An exposed strand edge poses a chemical problem: its backbone offers hydrogen bonds that water already satisfies. This site on bacterial spermidine synthase surrounds such an edge with a mix of oily, aromatic and charged side chains, all of which a binder must accommodate.

Target sequence: MKKSFDHVLTESGFTILNFMEHFFQPQGYTAIWLLGESHFALHTFPEENKTYIELSSCNEQMYDLFIKLIKLPVLKES

The starting 78-residue minibinder: QIDWSGLRPAEVPARLLAMAGLDPRAYRGARALLVIVIDRRDGRPRVYEFRFRRDPADPDRWINEDGETYEEVLERLR

The predicted pose of the binder on its target:
């Protein structure tokens, strides 16, 4: 999972500065990538049957490419 | 020390960066915020895309094209 998102972020033009993650008990997962001037975050809430993905960027053009590339990893997890 | 309990999706990026000791001003370089919510409550994934920009009157706030905040939009999705 992390490797797929690292790839997507890099191909979208983001520079990854740092990464952190946390596994909630009994369930749930949060990960944050610190990027050059932005962030990418993944939050899963299995108890609500929801996953949240957040990406900030310098401009909308960067996240349009991100949206194109991210669909494969996200859909594979369903 | 990060307290993950009770955090809402809208609160996580800025609070996690601050709690991890990362520079919040690096985060301020971002001008666009994309949120993707994958909702599986009906047994089939439904994908929502929300796009926000910083509020010119309060750059710590993210608002959509209609002037609604990130928090207001995600709350309606619940």
């Amino acid at each position: 999972m992390k490797k797929s998102f690292d790839h997507v972020l890099t191909e979208s033009g983001f520079t990854i500065l740092n990464f952190m993650e946390h596994f909630f008990q009994p369930q749930g997962y949060t990960a944050i990538w610190l990027l050059g001037e932005s962030h990418f975050a993944l939050h899963t809430f299995p108890e609500e049957n929801k996953t949240y993905i957040e990406l900030s960027s310098c401009n909308e053009q960067m996240y349009d490419l991100f949206i194109k590339l991210i669909k494969l990893p996200v859909l594979k997890e369903s | 020390q990060i307290d993950w309990s009770g955090l809402r999706p809208a609160e996580v990026p800025a609070r996690l960066l601050a709690m991890a000791g990362l520079d919040p001003r690096a985060y301020r370089g971002a001008r666009a915020l994309l949120v993707i919510v994958i909702d599986r409550r009906d047994g089939r994934p439904r994908v929502y895309e929300f796009r926000f920009r910083r509020d010119p009157a309060d750059p710590d706030r993210w608002i959509n094209e209609d002037g609604e905040t990130y928090e207001e939009v995600l709350e309606r999705l619940r």

All structures and effects here are model predictions, untested by experiment. Each step modifies the best design so far, and residues belong to the binder unless marked as the target's.

## Step 1: Side chains on helix 1

Problem: What does P13→L/L16→A do in the first helix?

Solution: The calculation is indifferent. L13 keeps proline's contact with target H39 and adds target I32, which the smaller A16 still touches. Gain and trimming may cancel.

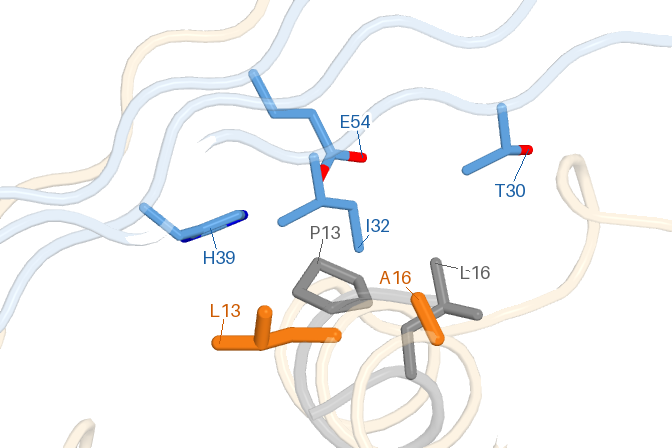
P13→L/L16→A, with old side chains gray, new ones orange, and target T30, I32, H39 and E54 blue. Dashes in these pictures mark polar contacts in a single prediction; the text counts only contacts that most of the models share.

## Step 2: Prolines in strand 1

Problem: How does the first strand take I36→P/I38→P?

Solution: The pair is strongly disfavored, and no reliable pose emerges. The isoleucines form backbone hydrogen bonds with target I53 and T51. Proline lacks an amide hydrogen and distorts strands, so it probably breaks this pairing.

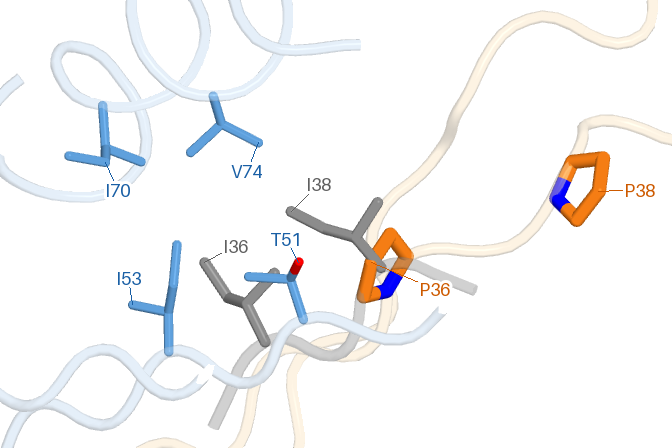
I36→P/I38→P laid onto the earlier pose, beside target T51, I53, I70 and V74.

## Step 3: Hydrophobic swaps

Problem: What about I36→L/L77→M, in strand 1 and helix 2?

Solution: The computed effect is neutral. L36 preserves the backbone bond to target I53. M77 makes a backbone hydrogen bond to target K50, which L77 only grazes, without evident benefit.

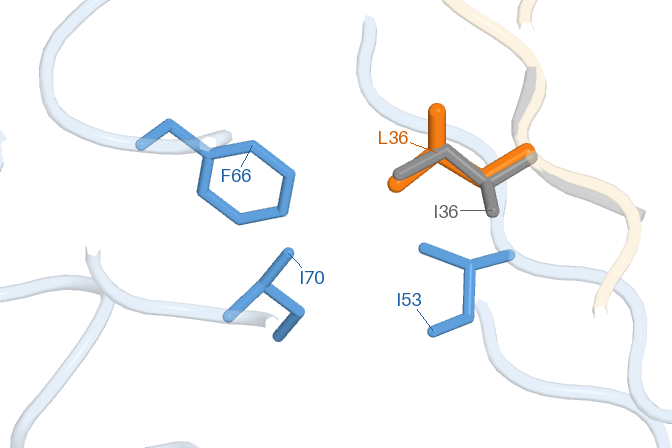
I36→L near target I53, F66 and I70.

## Step 4: Tyrosine and alanine

Problem: How does L16→Y/R40→A, in helix 1 and a loop, fare?

Solution: It is neither favored nor disfavored. Y16 trades target I32 for target N18, M20 and L34. A40 loses arginine's packing but retains the backbone bond to target N49, perhaps what matters there.

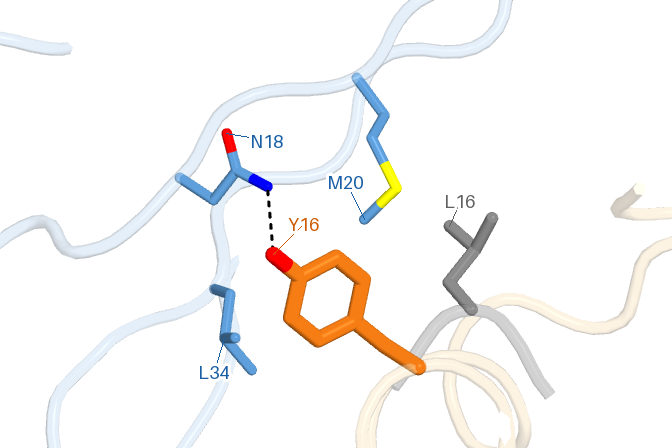
L16→Y near target N18, M20 and L34, with the old binder laid onto the new pose.

## Step 5: Valine and histidine

Problem: What follows from A20→V/R53→H, in helix 1 and strand 2?

Solution: Little changes in the calculation. Position 20 still touches target M20. H53 gives up the salt bridge to target E60, suggesting that this pairing is dispensable.

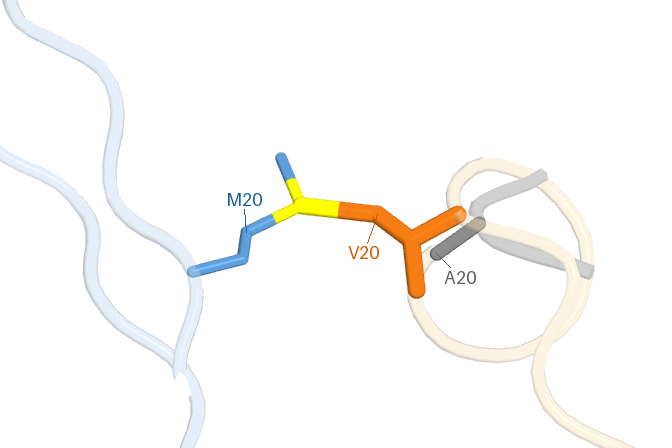
A20→V beside target M20.

## Step 6: Loop residues

Problem: How do the loops respond to G29→H/P45→L?

Solution: The result is computed to be level. H29, like glycine, only brushes target E37 and C58. L45 finds a new contact, target L75, that apparently adds little.

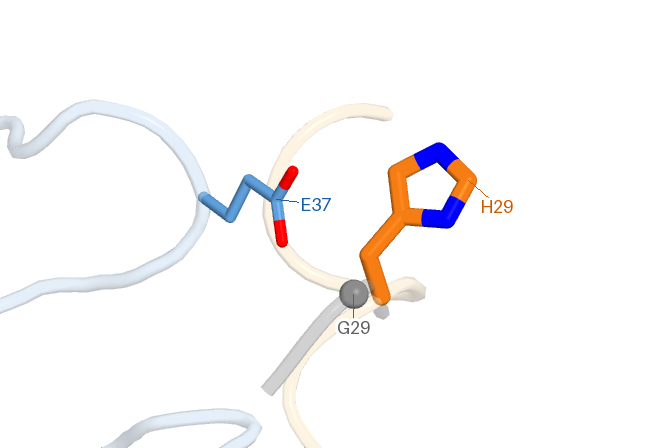
G29→H beside target E37.

## Step 7: Serines in the strands

Problem: What does V35→S/R53→S do?

Solution: The calculation shows no preference. Position 35 stops packing against target E54, and position 53 again releases target E60. Neither side chain seems essential.

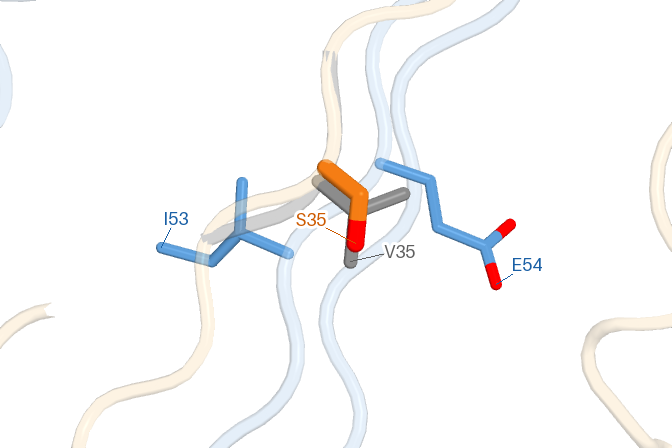
V35→S near target I53 and E54.

## Step 8: Moving a tryptophan

Problem: How does the loop pair W4→N/R41→W compare?

Solution: It comes out about even. Position 4 keeps target F24 and exchanges target H22 and T30 for F45. W41 removes a positive charge near target K50, possibly offsetting the lost ring at position 4.

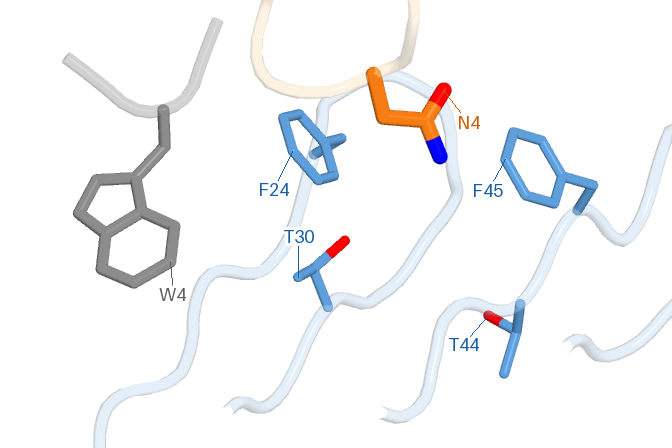
W4→N near target F24, T30 and F45, with the old binder laid onto the new pose.

## Step 9: Histidine on helix 1

Problem: What happens with A20→H/I36→L?

Solution: The calculation calls it a tie, so the starting design remains the best so far. H20 replaces packing against target M20 with a hydrogen bond to target N18, while L36 maintains the strand pairing.

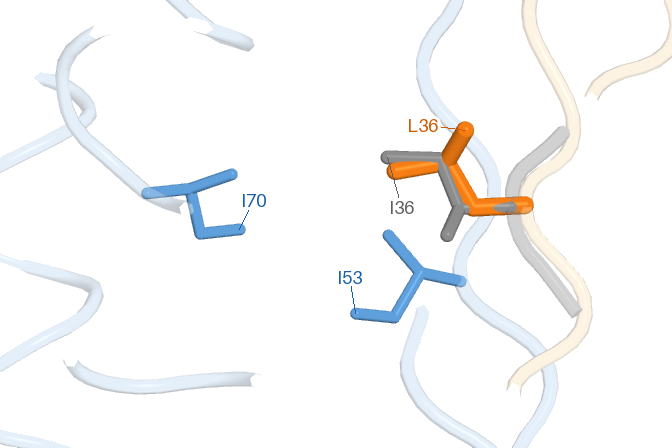
I36→L beside target I53 and I70.

## Step 10: Two phenylalanines

Problem: What does Y27→F/A32→F do to strand 1 and the preceding loop?

Solution: It is computed to be favorable, and both substitutions carry forward. F27 moves from target H39 to target L34, E37 and S38. F32 keeps alanine's contacts with target S57 and Y63 and extends over target C58, N59 and E60. Broader packing probably helps, though either ring could be responsible.

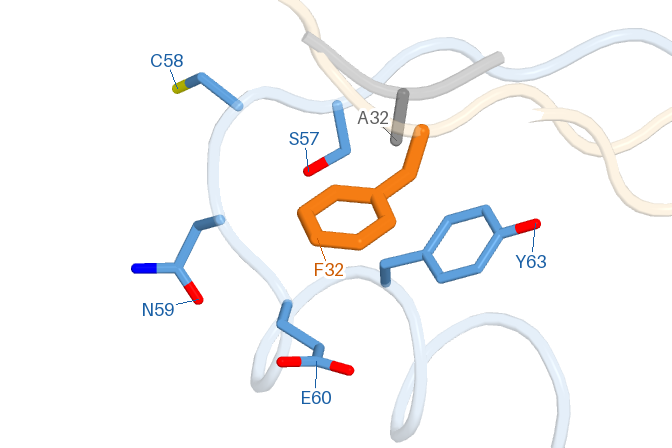
A32→F among target S57, C58, N59, E60 and Y63.

## Step 11: Near the N-terminus

Problem: How does S5→R/P13→L, in the opening loop and helix 1, fare?

Solution: The calculation favors it, and both are kept. L13 settles against target I32 and H39, where proline now makes only glancing contact. Position 5, previously free, skims target P26 and E47. Leucine's oily packing is a plausible cause, but P13→L also appears in the neutral step 1, so credit is uncertain.

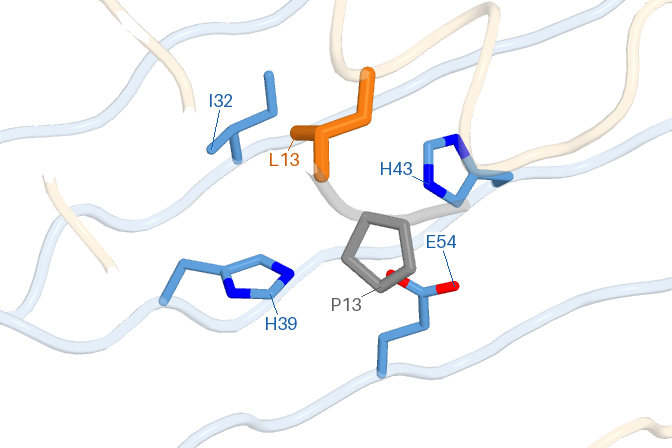
P13→L near target I32 and H39, with the old binder laid onto the new pose.

## Step 12: Adding hydroxyls

Problem: What comes of P9→S/F27→Y, in helix 1 and the following loop?

Solution: It is disfavored and discarded. P9 nestles against the rings of target H43, F45 and Y52, whereas serine hydrogen-bonds to target H43 and E54. Y27 retains only target S38. The polar bonds seem not to repay the lost packing.

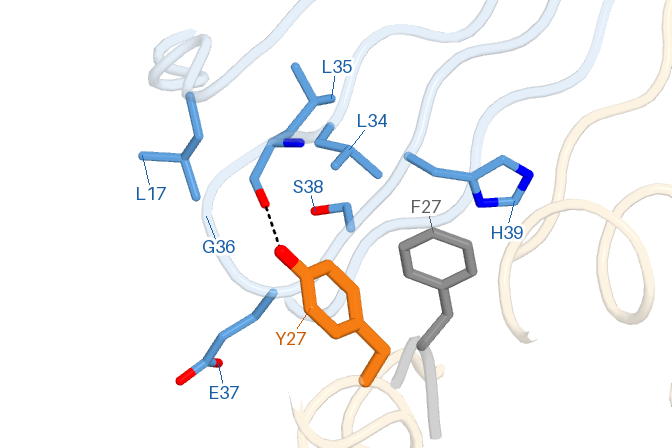
F27→Y near target L34, E37, S38 and H39.

## Step 13: Entering strand 1

Problem: What does A30→L/F32→N do where loop meets strand?

Solution: It is computed to be strongly unfavorable. L30 leaves target S56 and reaches target E37, S38 and C58. N32 gains hydrogen bonds but loses target C58 and N59, and the pose shifts. Crowding at 30 or reduced coverage at 32 could explain it.

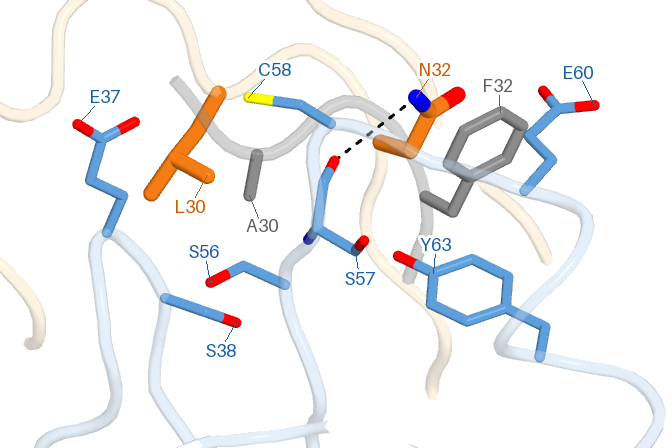
A30→L/F32→N near target E37, S38, S57, E60 and Y63.

## Step 14: Threonine and methionine

Problem: How about P9→T/F52→M, in helix 1 and strand 2?

Solution: The calculation disfavors it. T9 loses the target's aromatic cluster, while position 52 hardly meets target Y63 either way. That points toward position 9, although M52 might disturb the binder's own fold.

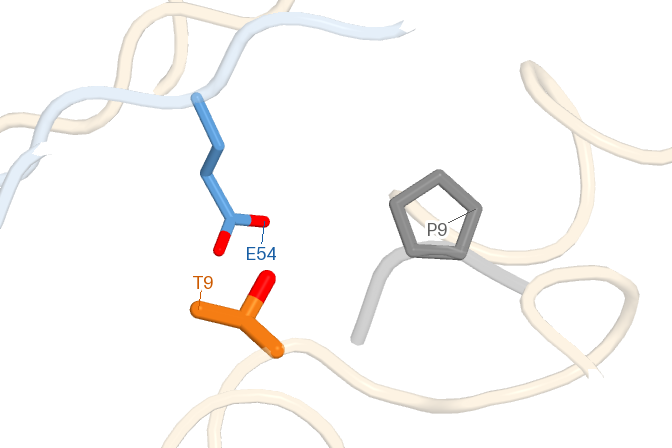
P9→T near target E54, with the old binder laid onto the new pose.

## Step 15: Valine and tyrosine

Problem: What is the effect of A30→V/F32→Y?

Solution: This pair is computed to be unfavorable. Y32 keeps all of phenylalanine's contacts, while V30 trades target S57 for S38, and P9 slips off target H43 and Y52. As in step 13, bulk at 30 is a suspect, though never tested alone.

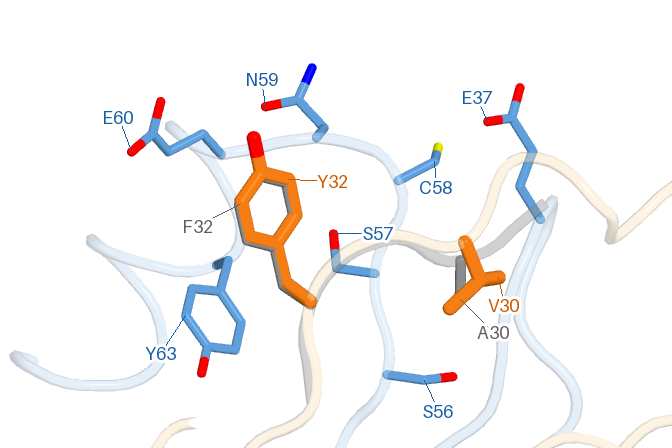
A30→V/F32→Y near target S56, S57, E60 and Y63.

## Step 16: Two valines

Problem: How does P9→V/L33→V, in helix 1 and strand 1, compare?

Solution: It is heavily disfavored. V9 holds target F45 and Y52 but loses target H43, and V33 keeps leucine's contacts with target S56 and Y63. These modest changes do not explain so large a penalty.

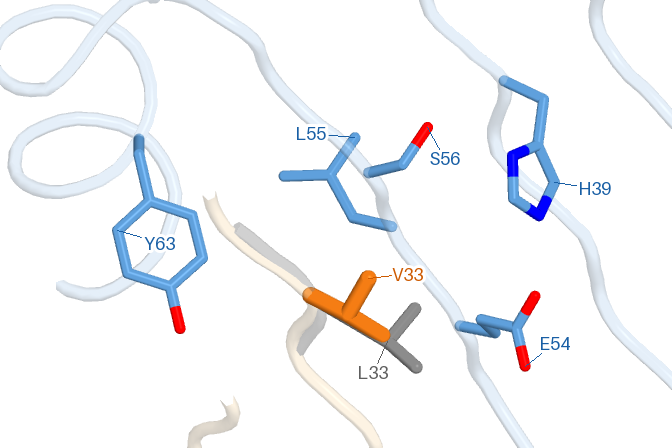
L33→V near target H39, E54, S56 and Y63.

## Step 17: Two arginines

Problem: What does V12→R/F32→R do in helix 1 and strand 1?

Solution: It is favored by the calculation, and both are kept. V12 rests against target F24, T30 and H43; R12 packs against target F24 and F45 and hydrogen-bonds to target T30 and the backbone of target Y29 and T44. R32 loses target C58 and N59, keeps target S57 and Y63, and forms a salt bridge with target E60. Arginine's long stem and charged tip may suit both sites, but their contributions cannot be separated.

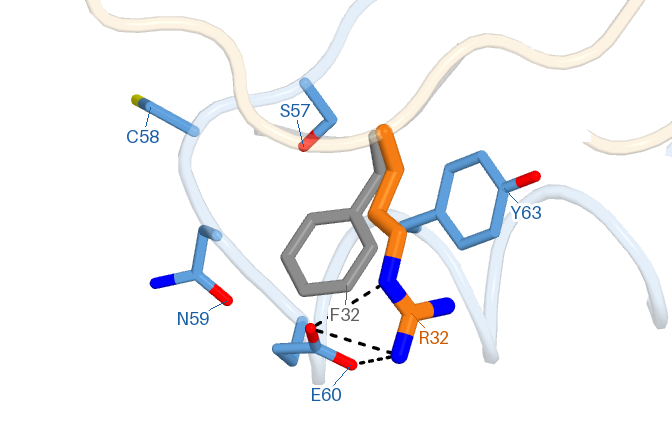
F32→R among target S57, C58, N59, E60 and Y63.

## What this target wants

The best design overall carries S5→R/V12→R/P13→L/Y27→F/A32→R. It is computed to be far more favorable than the start, with a confidently predicted interface.

Final sequence: QIDWRGLRPAERLARLLAMAGLDPRAFRGARRLLVIVIDRRDGRPRVYEFRFRRDPADPDRWINEDGETYEEVLERLR

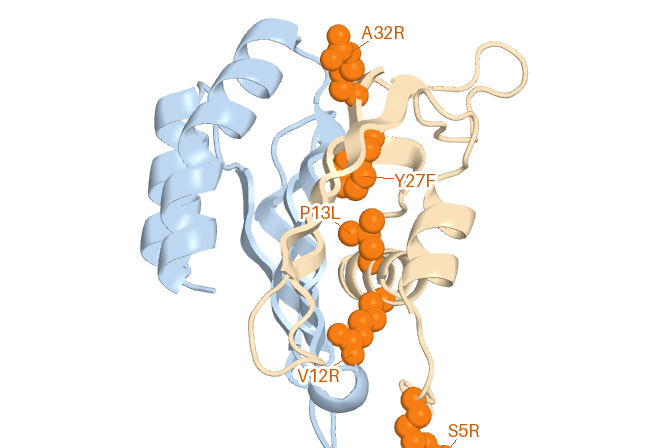
The final complex, with the target pale blue, the binder pale orange and changed side chains as orange spheres.

The predictions favor a binder whose residues 31 to 40 pair backbone to backbone with the target's edge from N49 to S57. Some side chains there can vary, but prolines at 36 and 38 together are strongly disfavored.

Around that strand, they favor proline at 9 against the target's aromatic cluster, hydrophobic side chains at 13 and 27, and a small residue at 30. Arginine fits at 12, where it combines packing with hydrogen bonds. Position 32 takes phenylalanine or arginine, both able to span target E60 and Y63.

Every variant that replaces P9 or enlarges A30 is disfavored. Because substitutions come in pairs, these single-position preferences remain inferences.